Client: My target is a PhnB-like domain-containing protein from Flavobacteriales: MRSDVYLFFDGNCEEAMLYYQDIFDGKFEMIMRYSEGPPEFSSPEIANKIMHATLSFGTNSQIKLSDSFEEPLVKGNNSNISITADDEESGYAIFDGLADGGKTTMPYAEVFWGGKFGSCIDKFGIQWMISAPANDNS

The starting design is a 69-residue minibinder: SRKFTEADIRRDYNRFSRILDRKFARQFREANPKDPDERRALRRKHKRFKDDTLANFERRLRARLRRSQ

Predicted starting complex, target first:
Amino acid sequence: MRSDVYLFFDGNCEEAMLYYQDIFDGKFEMIMRYSEGPPEFSSPEIANKIMHATLSFGTNSQIKLSDSFEEPLVKGNNSNISITADDEESGYAIFDGLADGGKTTMPYAEVFWGGKFGSCIDKFGIQWMISAPANDNS
Amino acid sequence: SRKFTEADIRRDYNRFSRILDRKFARQFREANPKDPDERRALRRKHKRFKDDTLANFERRLRARLRRSQ
């Protein structure tokens, strides 16, 4: 059994893809644009928009993304994507990148259980929690 | 003005399934992996991408049906 995250965008999916690729040092497994799908489901206005894409990063993490035009997007506050970084430094870089142009909801800082934690809403309205283990050589 | 129907869902889904099959057959031929493990991995990757793409596509088709009602 496996679980994955699917993110929907209202026309700016490619911008988000490049943003997450840079932050996560990720690779796109595949990208499909509306022009590659059924002609009835495309138009000149959306031909270059993302019908489906998969970003892979870290050990076994994937994010799936698309532009959605069939329903209005409703952005809620009752879900988050949790990232467990390899160390405090990489956790900071990820947090800083995600929070850039967005809103910090909890500053990335030391927590009582050890290591670092922070949370933010990114510039696309996606909510993130970033955890990192304490830096150690123990 | 034509209303979107269940038959349209079935038609559009099957068309996209064939488009994906042709795309992945072409990609498999172009990659031409020689190692049996690499061949199996590429086929699994294609199947997963196809299944996810079609699931999301069906969701979109169902939304269109609801709005046409």
């Amino acid at each position: 059994m496996r679980s994955d995250v699917y993110l929907f965008f209202d026309g700016n999916c490619e911008e988000a893809m490049l943003y997450y690729q840079d932050i996560f040092d990720g690779k796109f497994e595949m990208i499909m644009r509306y022009s590659e799908g059924p002609p009835e489901f495309s138009s000149p206005e959306i031909a270059n928009k993302i019908m489906h894409a998969t970003l892979s990063f870290g050990t076994n993490s994937q994010i799936k993304l698309s532009d959605s035009f069939e329903e209005p997007l409703v952005k809620g506050n009752n879900s988050n994507i949790s990232i467990t970084a390899d160390d405090e430094e990489s956790g900071y870089a990820i947090f800083d990148g995600l929070a850039d142009g967005g809103k910090t909801t909890m500053p990335y800082a030391e927590v009582f259980w050890g290591g670092k934690f922070g949370s933010c809403i990114d510039k696309f309205g996606i909510q993130w929690m970033i955890s990192a283990p304490a830096n150690d050589n123990s | 003005s034509r209303k979107f129907t269940e038959a349209d869902i079935r038609r559009d889904y099957n068309r996209f399934s064939r488009i994906l099959d042709r795309k992945f057959a072409r990609q498999f031929r172009e990659a031409n992996p020689k190692d049996p493990d690499e061949r199996r991995a590429l086929r699994r990757k294609h199947k997963r991408f196809k299944d996810d793409t079609l699931a999301n596509f069906e969701r979109r088709l169902r939304a269109r049906l609801r709005r046409s009602q």

How does it sit?

Consultant: All structures and changes in binding here are computed predictions, unconfirmed by measurement. Two binder helices lie against the target. On the first, Phe16, Leu20 and Phe24 cover a patch formed by target Met30, Met32, Pro38 and Met51. On the second, Phe57 and Leu61 meet target Phe41, Asp52 pairs with target Lys64, and arginines near the end pair with target Glu70 and Glu71.

Client: What do the binder substitutions Arg15Tyr and Phe49Ala do?

Consultant: The calculation has no preference, so the start stays. Arg15 paired with target Glu40, and Phe49 covered target Met30, Met32 and His52. The binder now sits differently, with Tyr15 against target Asp4 and Lys64 and Ala49 making little contact, so the trial says little about either original site.

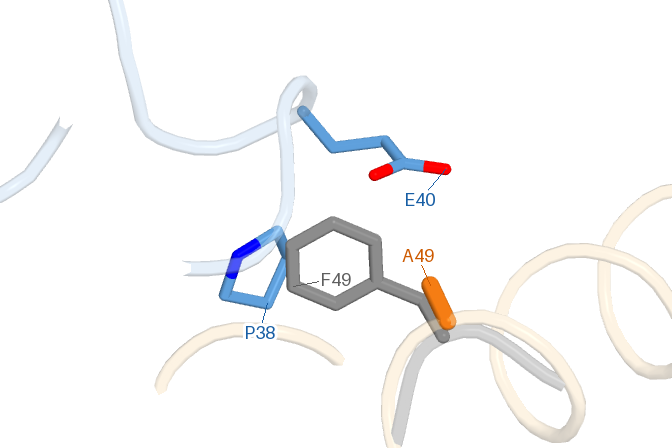
Phe49Ala near target Pro38 and Glu40, with the old binder overlaid on the new pose (old side chain gray, new orange, target residues blue). Only one of the repeated predictions is pictured each time, with dashes for its possible hydrogen bonds; a bond that most other predictions lack is treated as absent in the text.

Client: And Arg15Tyr with Asp12Met?

Consultant: This also ties with the start and is set aside. Met12 removes a negative charge near target Glu40 and rests against it and Pro38. Tyr15 trades its salt bridge for contact with target Pro38 and Pro39. Gains and losses may cancel.

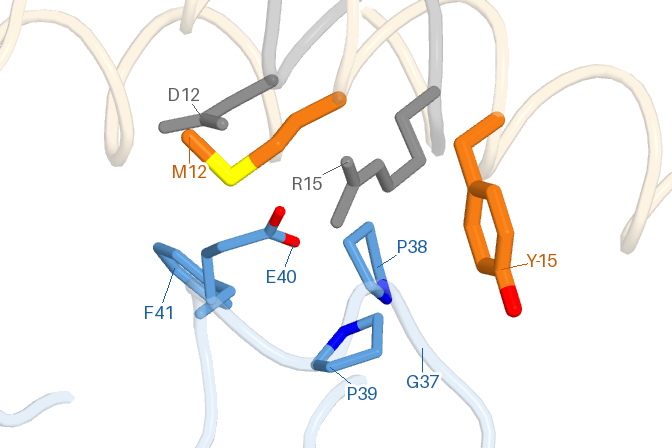
Arg15Tyr and Asp12Met beside target Pro38, Pro39 and Glu40.

Client: What about Lys23Met and Asp52Trp?

Consultant: They are strongly disfavored by the calculation. Lys23 and Asp52 formed salt bridges with target Glu36 and Lys64, respectively, which neutral side chains cannot replace. The variant cannot be placed reliably, so its contacts are unknown.

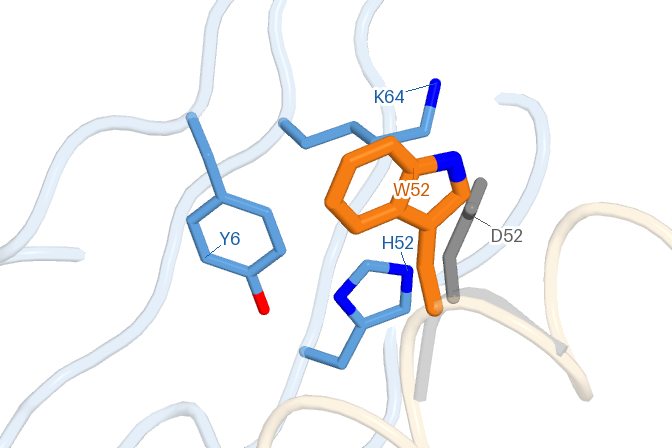
Asp52Trp with target Tyr6, His52 and Lys64.

Client: How do Phe49Leu and Arg60Leu fare?

Consultant: The calculation strongly favors them, making this the best design so far. On the second helix, Arg60 hydrogen-bonded to target Tyr34, Ser66 and nearby backbone; Leu60 instead nestles against target Tyr34, Phe41 and Met51. That largely nonpolar site may suit leucine better than a partly buried charge. Leu49 keeps target Met30 and exchanges Met32 and His52 for Glu29 and Thr54. Both substitutions carry forward, and neither can be credited alone.

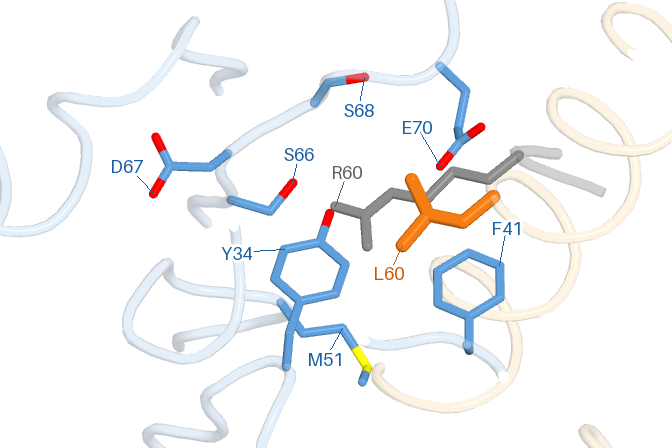
Arg60Leu among target Tyr34, Phe41, Met51 and Ser66.

Client: Suppose we add Thr53Ile and Ala63Phe.

Consultant: That pair is disfavored. Ile53 still touches target His52, and Phe63 still touches target Glu70 and Glu71. An aromatic ring may suit those acids poorly, and binder Asn56 shifts a hydrogen bond from target Tyr6 to Ser66, but the cause is unclear.

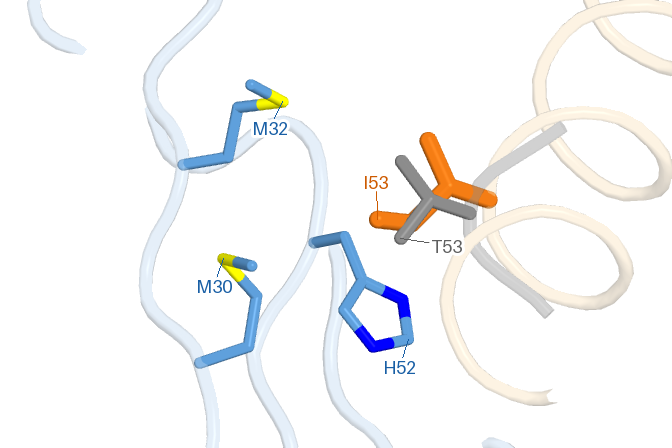
Thr53Ile near target Met30, Met32 and His52.

Client: What happens with Arg15Ile and Phe24Thr?

Consultant: They are heavily disfavored. Arg15 loses its salt bridge to target Glu40, Phe24 no longer covers target Met30, and the binder adopts another pose, with Ile15 by target Tyr6 and Thr24 by target Phe41. The original residues may help hold the first helix in place.

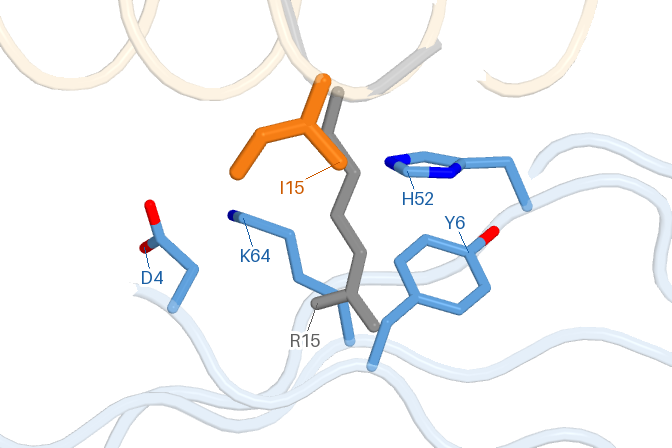
Arg15Ile near target Asp4, Tyr6 and Lys64, with the old binder overlaid on the new pose.

Client: And Asp52Glu with Phe57Leu?

Consultant: The calculation disfavors this by a wide margin. Glu52 retains the bridge to target Lys64, but its longer side chain approaches target Asp4, a like charge. Leu57 keeps target Pro38 while losing Phe41 and Met51. Repulsion, lost packing or both could be responsible.

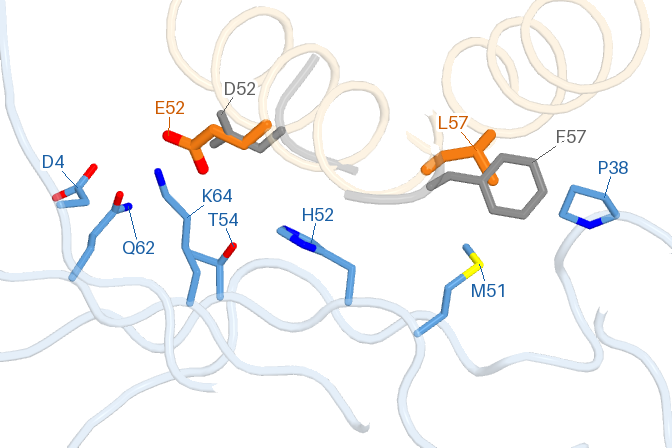
Asp52Glu and Phe57Leu with target Asp4, Pro38, Met51 and Lys64.

Client: How about Phe16Gln and Ala63Arg?

Consultant: This trial is disfavored. Gln16 stays against target Met32 and Pro38 but loses Gly37 and Met51. Arg63 gains a salt bridge with target Glu71, which may not offset placing a polar amide on a hydrophobic patch.

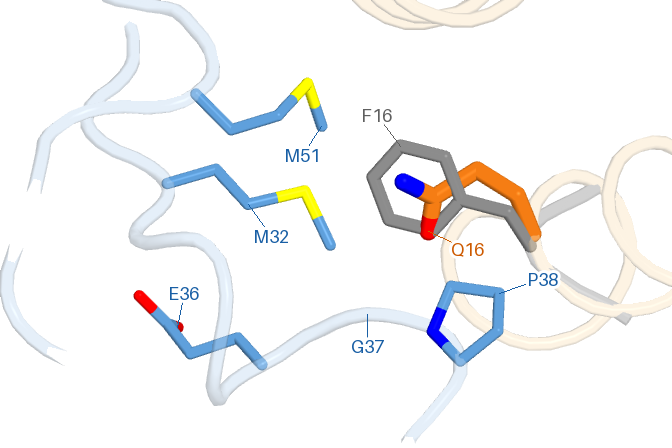
Phe16Gln beside target Met32, Gly37, Pro38 and Met51.

Client: What of Phe24Met and Leu60Phe?

Consultant: They are neither favored nor disfavored, and are not kept. Met24 preserves the contact with target Met30. Phe60 occupies leucine's site and extends to target Phe8, Ser66, Ser68 and Glu70. There seems to be room for a ring, though broader contact brings this pair no predicted gain.

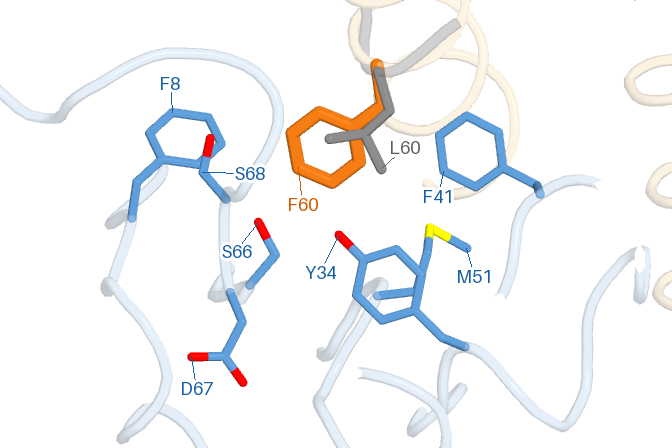
Leu60Phe among target Phe8, Tyr34, Phe41 and Met51.

Client: And Arg59Gln with Arg64Leu?

Consultant: These are strongly disfavored, and no dependable pose emerges. Arg59 lay against target Phe8 and hydrogen-bonded to Ser68, while Arg64 engaged the target's Phe41 backbone and Glu70 charge. Arginine offers both a long packing surface and a charged tip, a combination neither replacement has.

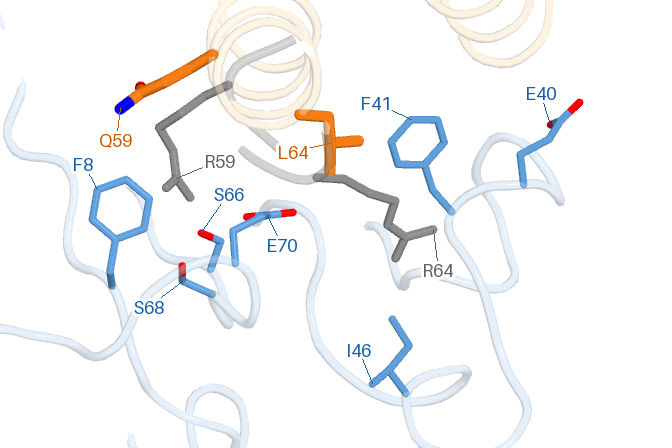
Arg64Leu and Arg59Gln with target Phe8, Phe41, Ser68 and Glu70.

Client: What do Leu60Met and Ala63Arg give?

Consultant: A variant that the calculation strongly disfavors. Met60 keeps target Tyr34 and Phe41 but loses Met51, and binder Arg64 loses its backbone hydrogen bond to target Phe41. Arg63 adds a bridge to target Glu71. These modest shifts do not readily explain so large a drop.

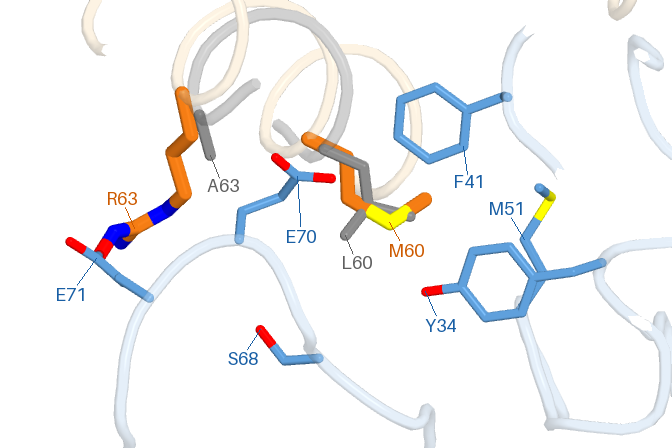
Leu60Met and Ala63Arg near target Tyr34, Phe41, Met51 and Glu71.

Client: How about Asp12Leu and Phe16Leu?

Consultant: The pair is favored by the calculation and joins the best design so far. Leu12 rests against target Glu40 without aspartate's like charge, and binder Arg11 now pairs with that glutamate. Leu16 gives up target Gly37 but still covers Met32, Pro38 and Met51. Relief of repulsion is plausible, but it gave no net gain in the Asp12Met trial, so the credit stays with the pair.

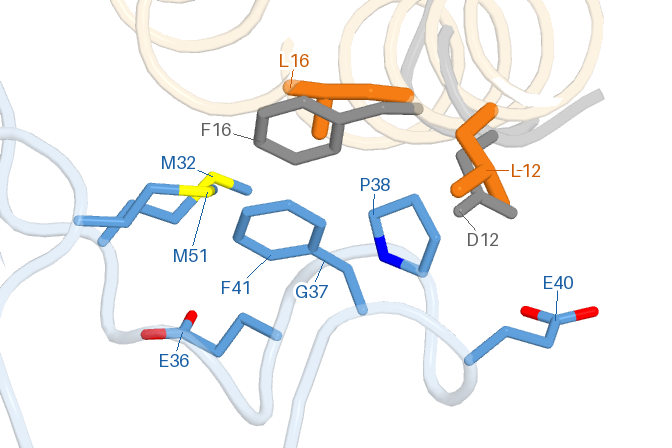
Phe16Leu and Asp12Leu beside target Met32, Pro38, Glu40 and Met51.

Client: From there, what about Leu16Ile and Arg67Val?

Consultant: They are sharply disfavored. Ile16 meets the same target residues as leucine, whereas Val67 loses the salt bridge to target Glu70 and only grazes it. Binder Ile19 also leaves target Pro38. The missing charge may matter, as may isoleucine's branching close to the helix backbone.

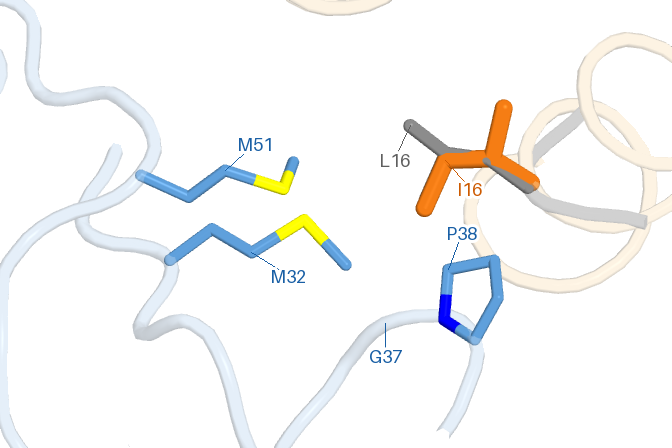
Leu16Ile against target Met32, Pro38 and Met51.

Client: And Leu16Trp with Asn56Ile?

Consultant: The calculation disfavors them. Trp16 retains leucine's contacts and adds target Gly37. Ile56 touches target Tyr6, Phe8 and His52 but cannot make asparagine's hydrogen bonds to target Tyr6, Ser66 and the Met51 backbone. That loss is a likely cost, though tryptophan's bulk could contribute.

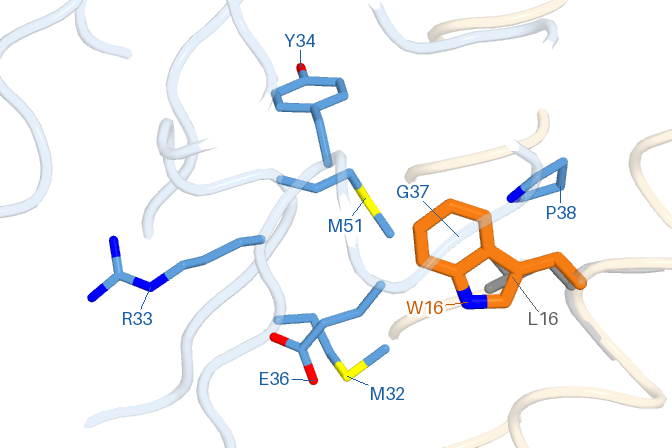
Leu16Trp against target Met32, Gly37, Pro38 and Met51.

Client: What comes of Leu20Met and Arg48Asn?

Consultant: The ranking is essentially unchanged, so neither is kept. Met20 reaches target Met30 as well as Met32. Asn48 removes a positive charge near target Arg2, which now pairs with binder Asp52. Both look helpful locally, and the contacts do not explain the tie.

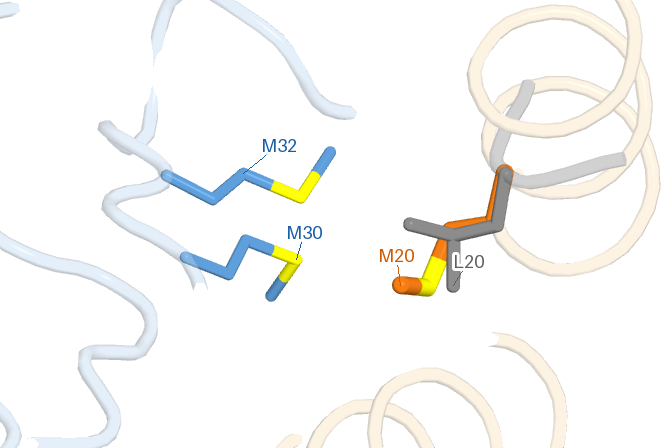
Leu20Met beside target Met30 and Met32.

Client: And Thr53Ile with Arg59Phe?

Consultant: That combination is disfavored. Ile53 keeps threonine's contacts with target Met30 and His52. Phe59 stays on target Phe8 but gives up the hydrogen bond to Ser68. This loss may count, although Thr53Ile was also part of an earlier disfavored pair.

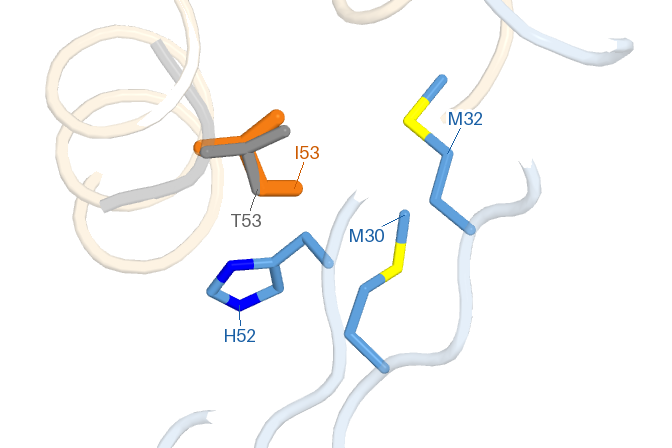
Thr53Ile with target Met30, Met32 and His52.

Client: How do Arg15Lys and Lys45Leu compare?

Consultant: They come out level with the best design so far, which stays. Lys15 preserves the bridge to target Glu40 while losing Pro39. Leu45 loses the bridge to target Glu29 but also removes a like charge near target Lys27, possibly an even trade.

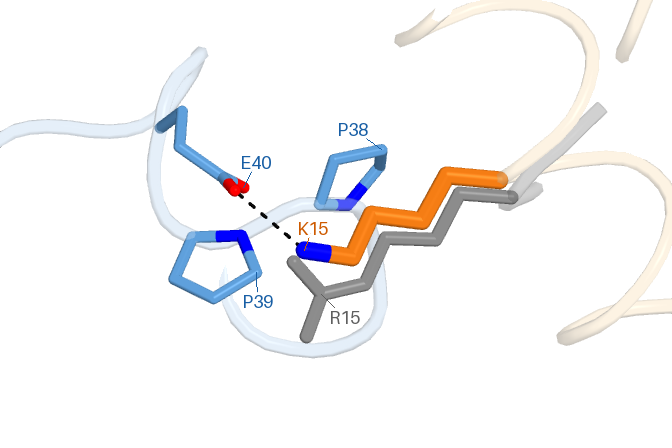
Arg15Lys near target Pro38, Pro39 and Glu40.

Client: What about Leu61Lys and Ala63Glu?

Consultant: The calculation strongly disfavors them and leaves the binder's placement uncertain. Leu61 lay against target Phe41, and Ala63 against target Glu70 and Glu71. A charge at the aromatic contact and an acid beside other acids are both plausible liabilities.

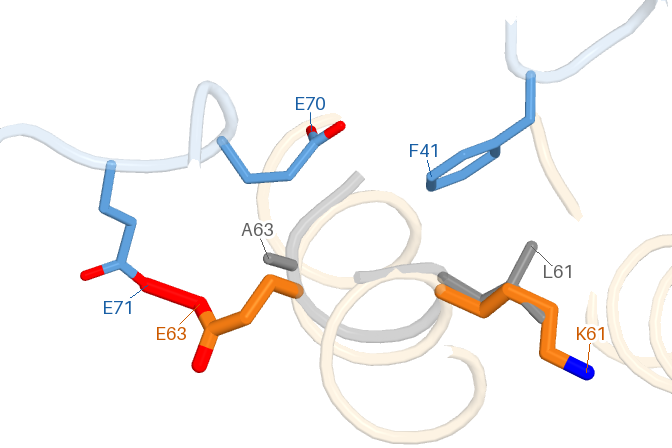
Ala63Glu and Leu61Lys with target Phe41, Glu70 and Glu71.

Client: And Leu60Met with Ala63Arg, now that the binder has Leu12 and Leu16?

Consultant: Here the calculation is indifferent, and the pair is not adopted. Met60 keeps target Tyr34 and Phe41 and adds Glu70, while Arg63 bridges to target Glu71. In this background Leu60 has no contact with target Met51 to lose, which might partly explain why the earlier large penalty disappears.

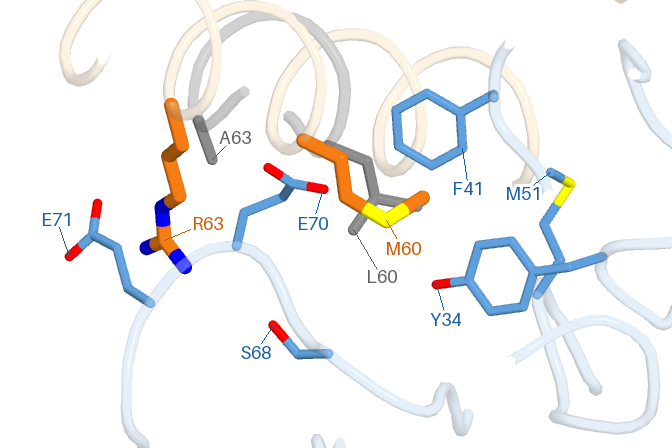
Leu60Met and Ala63Arg near target Tyr34, Phe41, Glu70 and Glu71.

Client: Which design is best overall?

Consultant: The one carrying Asp12Leu, Phe16Leu, Phe49Leu and Arg60Leu, which is strongly favored over the start and has a confidently predicted interface: SRKFTEADIRRLYNRLSRILDRKFARQFREANPKDPDERRALRRKHKRLKDDTLANFERLLRARLRRSQ

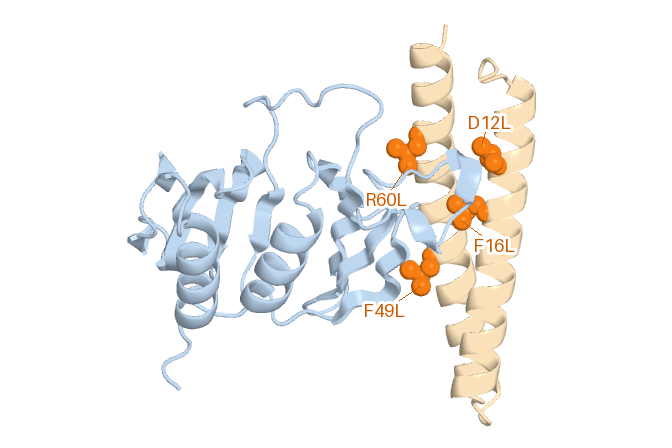
The final complex, with the target pale blue, the binder pale orange and side chains that differ from the start as orange spheres.

Client: So what does this target want from a binder?

Consultant: The predictions favor a hydrophobic center with matched polar contacts around it, though paired substitutions make each position's preference an inference. In the center, they favor binder Leu16 and Phe57 over target Pro38 and Met51, Leu49 by target Met30, and Leu60 and Leu61 around target Phe41. Methionine at binder position 20 or 24 and phenylalanine at 60 appear tolerated.

Around that center, they favor keeping the hydrogen bonds of binder Asn56 and Arg59, the short Asp52 opposite target Lys64, and Arg64 and Arg67 facing target Glu70. Near target Glu40, they lean toward an uncharged residue at binder position 12 and a positive one at 15.

They argue against polar side chains at binder positions 16, 24 and 61, a smaller one at 57, isoleucine at 53 and an acid at 63. Trading polar contacts for hydrophobic ones is favored in the pair that changes position 60, within the nonpolar center, but disfavored in the pairs that do so at 52, 56, 59, 64 and 67.